Q: The target is a WGR domain-containing protein from Streptosporangiaceae, possibly just one domain of it, and the binder is a nanobody.

Target sequence: MVRAIGWELHYRDASANSNKVYRVIVTHRLLITNYAKYGALGQFQFQALPSLAQVRDRAVRITTEKERKGYRASRPVTEFEIALDDYSEVCDGDQGVQRHVRQRILDNLLAAAPELTHD

Starting nanobody: QVQLVESGGSLVQPGGSLRLSCAASGRTSDIKTAGWFRQAPGKEREFVAAINLSDGTTNYADSAKGRFTLSRDNTKNTVYLQMNSLKPDDTAVYYCAASRLLTLWTSEILIDYWGQGTQVTVSS

This is the structural model for those sequences.
Amino acid sequence: MVRAIGWELHYRDASANSNKVYRVIVTHRLLITNYAKYGALGQFQFQALPSLAQVRDRAVRITTEKERKGYRASRPVTEFEIALDDYSEVCDGDQGVQRHVRQRILDNLLAAAPELTHD
Amino acid sequence: QVQLVESGGSLVQPGGSLRLSCAASGRTSDIKTAGWFRQAPGKEREFVAAINLSDGTTNYADSAKGRFTLSRDNTKNTVYLQMNSLKPDDTAVYYCAASRLLTLWTSEILIDYWGQGTQVTVSS
């Protein structure tokens, strides 16, 4: 198992019929982002960077930009694990990752990270 | 650069109360979330509570829910941890933590600033 951290932001605007989530995952030198309609698998990007510090800084910038656009945290920054075989498929930043690998990584995050409630 | 200074750690009897303070100085506009971790002897440091400094939203560890209240005073750049119904298991060094993220956290990996720690001892 490989350690990771992840969090989720939620944007909802009923007047615009918009209900979407943005997820950020950091593990070693890999940044994973996921953009989806609520409840869907959505689209993934995998970015390998030279260092954990660079991944962390990019993750913060992306999160801050989404927060400025009206996204609010729906799951806090939480530690979880990715299976070693799944990490091996994604660790080089290859975008051709199989759907079931993407689904397992997402499922592990959602099982670990509690939902936050907002009024 | 931000500096965090904790205060309020003390010896207290079981069932007692204690208020911890964490004052921030320096570039405090960079901080968006703040909170507390604790480390008991022989244990790993664990999450206690975190607060979004902008909207006041809080998150608590299960061990803290119902007994601890995290609050903020933005005019003094200070957060407070009110601890009630203290138990011997609450004995630990309490660390103030702060992050540039608005997103609350339970992990220390994205914490940007740490205090030096303040000792809380709950003993009969």

Where do they meet?

A: Mainly where the nanobody's CDR3 loop covers a target helix, including R56, V60 and E67, and neighbouring I5, W7 and V77. Numbering is sequential along each chain. All structures and binding effects here are computed, not measured.

Q: With the starting design as the reference, what does D112Y do? Binder D112, in CDR3, forms a salt bridge with target R56.

A: The prediction comes out level. Tyrosine loses the bridge and only grazes target V60, suggesting the bridge is dispensable.

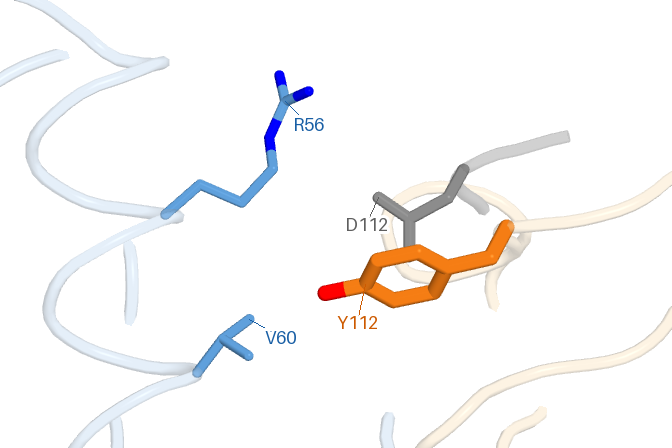
D112Y is shown with the old side chain gray, the new one orange, and target R56 and V60 blue. The close-ups each come from a single predicted structure, whose polar contacts are dashed; only those that persist from model to model count as bonds in the text.

Q: And T57V+R100A+L102I? T57, in CDR2, brushes target R72. R100 pairs with target D57 and touches V60, near the like-charged R56, while L102 rests on target E67.

A: This mutant also ties. V57 skims target H118, A100 has no lasting contact, and I102 adds a backbone hydrogen bond to E67. Removing R100 may cancel both an attraction and a repulsion.

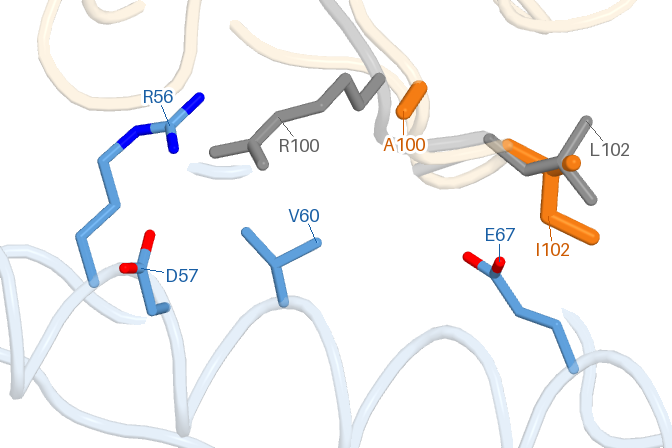
R100A+L102I is shown with target R56, D57, V60 and E67.

Q: What about L101Y+L110M+D112N? Besides the salt bridge, this involves L101, against target V60 and T63, and L110, among target I5, W7, R56 and V77.

A: It comes out behind in the prediction. No reliable pose emerges, so contacts cannot identify the cause.

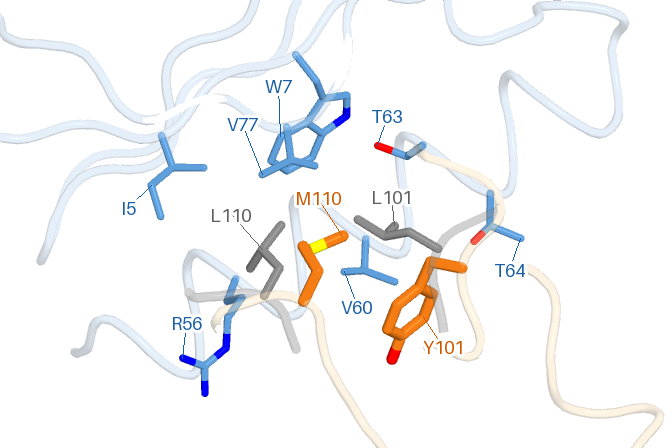
L101Y+L110M appears with target W7, V60, T63 and V77.

Q: Binder W105 leans on target V77. How does W105Y fare?

A: About even. Tyrosine makes no stable contact, and binder L104 and T106 lose their backbone-to-backbone bonds with V77, which therefore seem unnecessary.

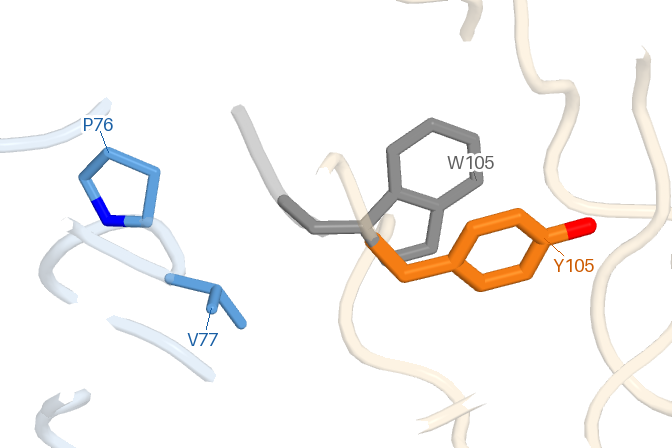
W105Y is drawn beside target P76 and V77.

Q: And W105Y+I109V, which also shortens a side chain touching target I5 and E79?

A: Again the prediction is level. The pose shifts, with V109 against target I5 and R56, so a smaller group appears tolerated.

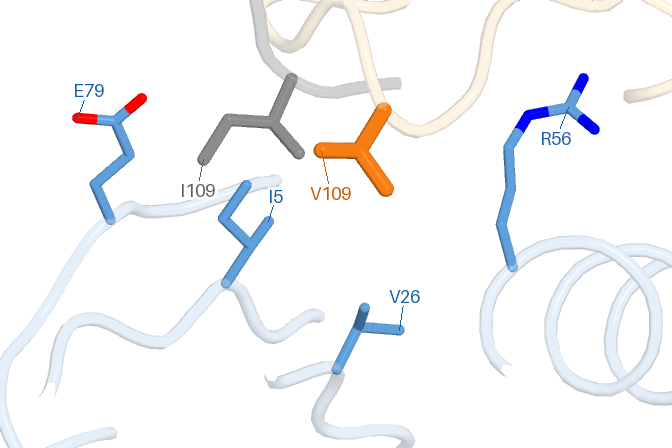
I109V is shown with target I5, V26, R56 and E79.

Q: What of L104R+I109F? It enlarges that side chain and replaces L104, whose backbone bonds to target V77.

A: Neither ahead nor behind. R104 keeps the bond and reaches target L116. F109 covers target I5, V26, L52 and R56, but binder L110 leaves I5 and R56, perhaps an even trade.

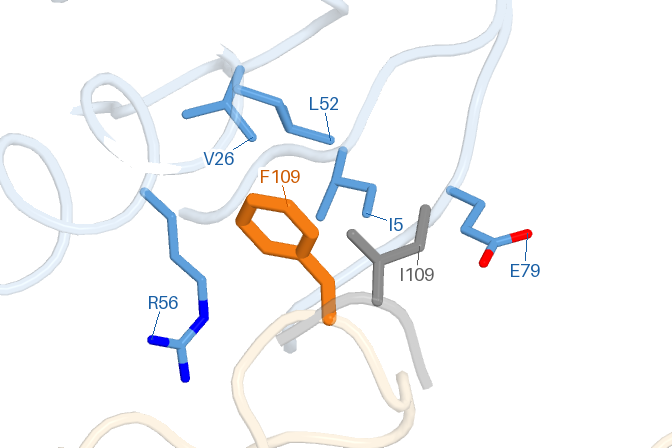
I109F appears among target I5, V26, L52 and R56.

Q: How about L104I+L110I+I111F? Alongside those two leucines, it replaces I111, which just brushes target R56.

A: The mutant falls behind, with no dependable predicted pose. Isoleucine's branching may fit poorly at 110, but no replacement is isolated.

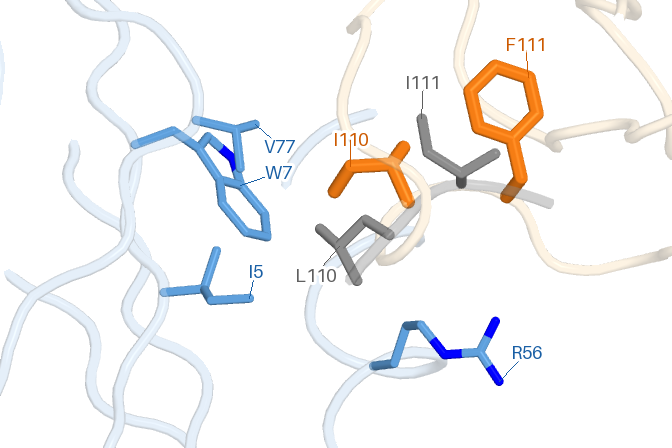
L110I+I111F is shown with target I5, W7, R56 and V77.

Q: Binder S107 lies against target E79. What does S107P do?

A: The prediction puts it behind and cannot place it confidently. Proline restricts the backbone and removes its amide hydrogen, which may distort the loop.

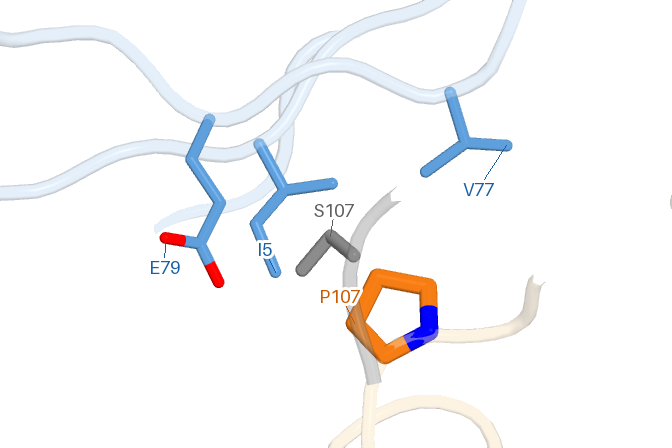
S107P is drawn with target I5, V77 and E79.

Q: And D112E, lengthening the acid paired with target R56?

A: It comes out even, leaving the starting design as the reference. Glutamate finds no steady partner, again suggesting the bridge matters little.

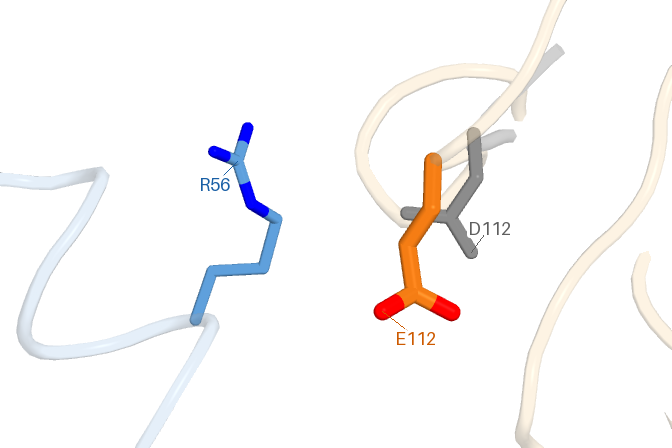
D112E appears beside target R56.

Q: What about L101T+L102R+S107N? The old residues touch the target at V60 and T63, at E67, and at E79, respectively.

A: This mutant comes out ahead in the prediction and becomes the reference. T101 retains T63, R102 adds a backbone hydrogen bond to E67, and N107 hydrogen-bonds to E79 while reaching target I5. Binder I109 and L110 also repack, gaining target W7 and V60 respectively. The polar bonds may help, though credit cannot be divided.

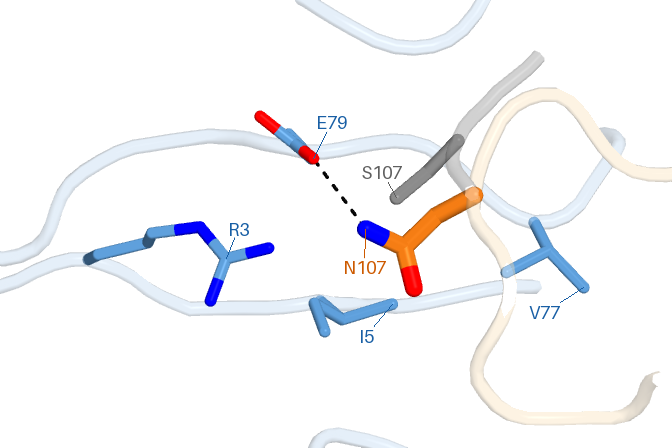
S107N is shown with target R3, I5, V77 and E79.

Q: From there, what does T106N+I109V do? T106 hydrogen-bonds to the backbone of target V77, and I109 now touches target I5, W7 and R56, with a backbone bond to R56.

A: It comes out far ahead and is the new reference. N106 keeps a bond to V77, while V109 leaves R56 and nestles against target I5, W7 and V26. Valine may suit this nonpolar strand surface, but it only tied alongside W105Y, so the predicted gain may depend on N106 or the earlier replacements.

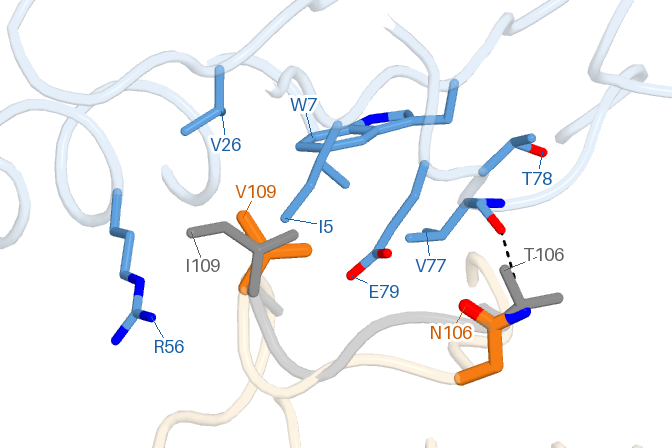
T106N+I109V appears with target I5, W7, V26 and V77.

Q: And T101S+L110E? Here T101 touches target T63 and T64, and L110 sits on target W7 and V60.

A: Far behind, with no trustworthy predicted pose. Burying a charge against nonpolar residues is the likely cost, although serine may contribute.

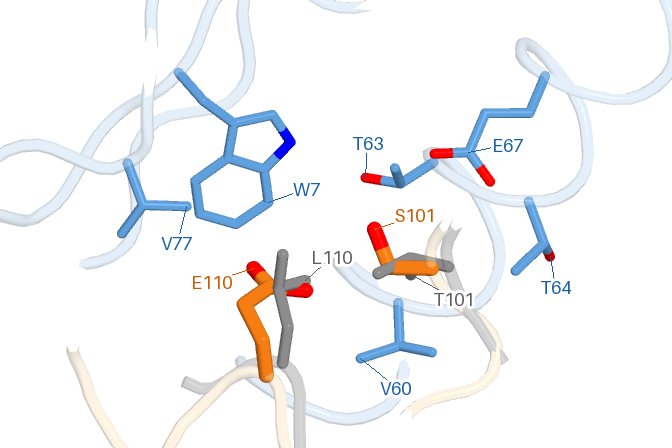
T101S+L110E is laid onto the earlier design's pose, with target W7, V60, T63 and T64.

Q: Binder D112 now only grazes target V60. How does D112S fare?

A: The prediction places it ahead, making it the reference. Serine grazes V60 too, so contacts do not explain the gain.

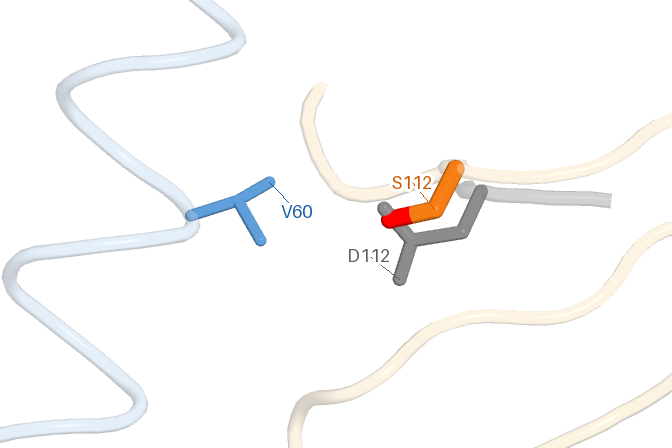
D112S is drawn beside target V60.

Q: What about R102Q+L110F? R102 holds target E67 near the like-charged R72, and L110 still covers target W7 and V60.

A: It lands far behind. Q102 keeps the backbone bond but loses the packing on E67. F110 additionally reaches target T63 and V77, while binder T101 loses V60 and T63, and V109 loses V26. The larger ring may displace its neighbours.

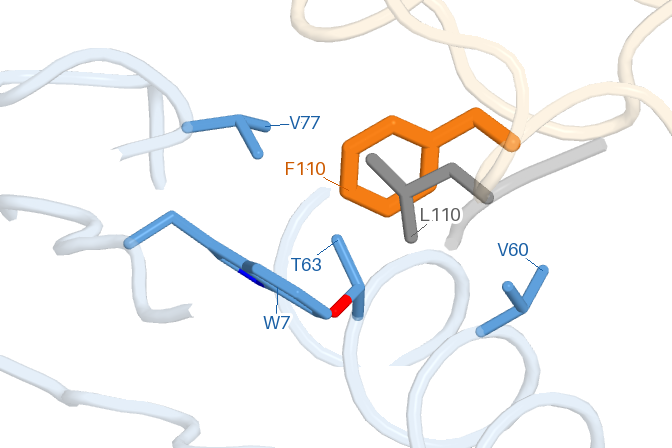
L110F appears among target W7, V60, T63 and V77.

Q: And R102L+N107S+V109I? It restores starting residues where R102 meets target E67, N107 meets I5, and V109 meets I5, W7 and V26.

A: In the prediction, it comes out far behind. L102 still holds E67, S107 exchanges target I5 for V77, and I109 adds target R56. Little contact is lost, so the size of the drop is unexplained.

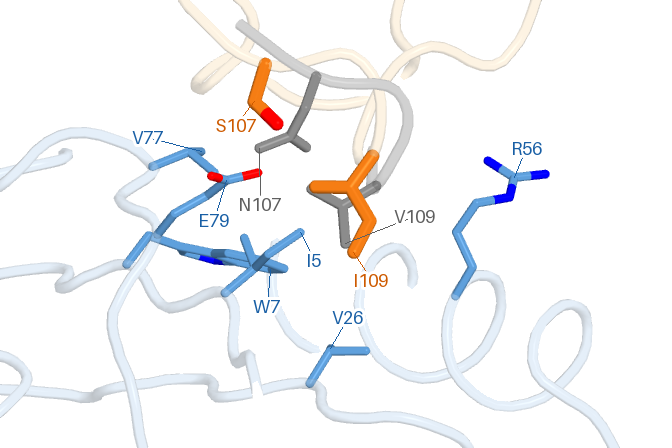
N107S+V109I is shown with target I5, W7, V26, R56 and V77.

Q: How does R102F+N106L do? R102 lies on target E67, while N106 now only skims target V77.

A: This mutant trails far behind too. F102 retains the E67 contacts, L106 has no stable partner, and binder L110 loses target V60. Polar residues at 102 or 106 may help position the loop.

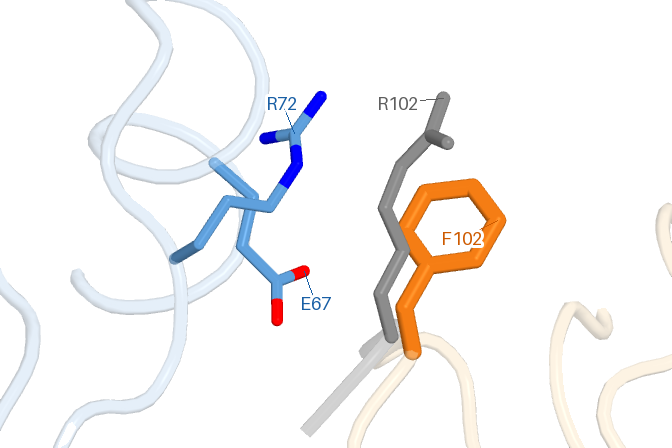
R102F is drawn with target E67 and R72.

Q: What of T101R+R102S+L104W? T101 rests on target V60 and T63, R102 on E67, and L104 brushes V77.

A: The prediction leaves it far behind, without a convincing pose. Arginine at 101 might crowd the helix, but any of the replacements could be responsible.

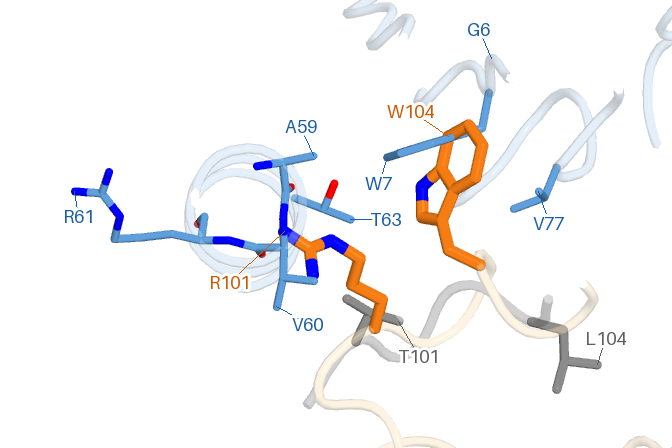
T101R+L104W is laid onto the earlier design's pose, with target W7, V60, T63 and V77.

Q: Which design is best overall?

A: The one carrying L101T+L102R+T106N+S107N+I109V+D112S. It comes out far ahead of the start, with a confidently predicted interface.

Final nanobody: QVQLVESGGSLVQPGGSLRLSCAASGRTSDIKTAGWFRQAPGKEREFVAAINLSDGTTNYADSAKGRFTLSRDNTKNTVYLQMNSLKPDDTAVYYCAASRTRTLWNNEVLISYWGQGTQVTVSS

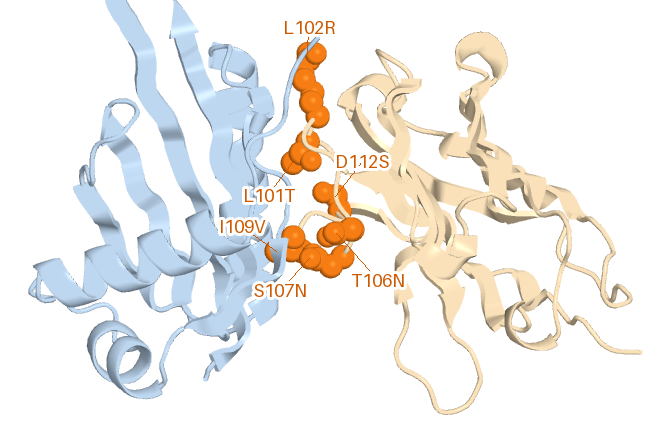
The final complex is shown with the target pale blue, the binder pale orange, and side chains that differ from the start as orange spheres.

Q: What does this target want from a binder?

A: The predictions favor a CDR3 with modest aliphatic side chains on the nonpolar patch: V109 against target I5, W7 and V26, and L110 against W7 and V60. Along the helix, they favor a small T101 on target V60 and T63, with R102 and T103 hydrogen-bonding to E67. They also favor asparagines at binder 106 and 107, the latter touching target I5, and serine at 112, the only gain traced to a single replacement.

They disfavor proline at 107. Mutants with a bulky residue at 101, a replacement for L110 or the loss of R102 also come out behind, though always with other replacements present. Extra contacts alone do not promise better predicted binding.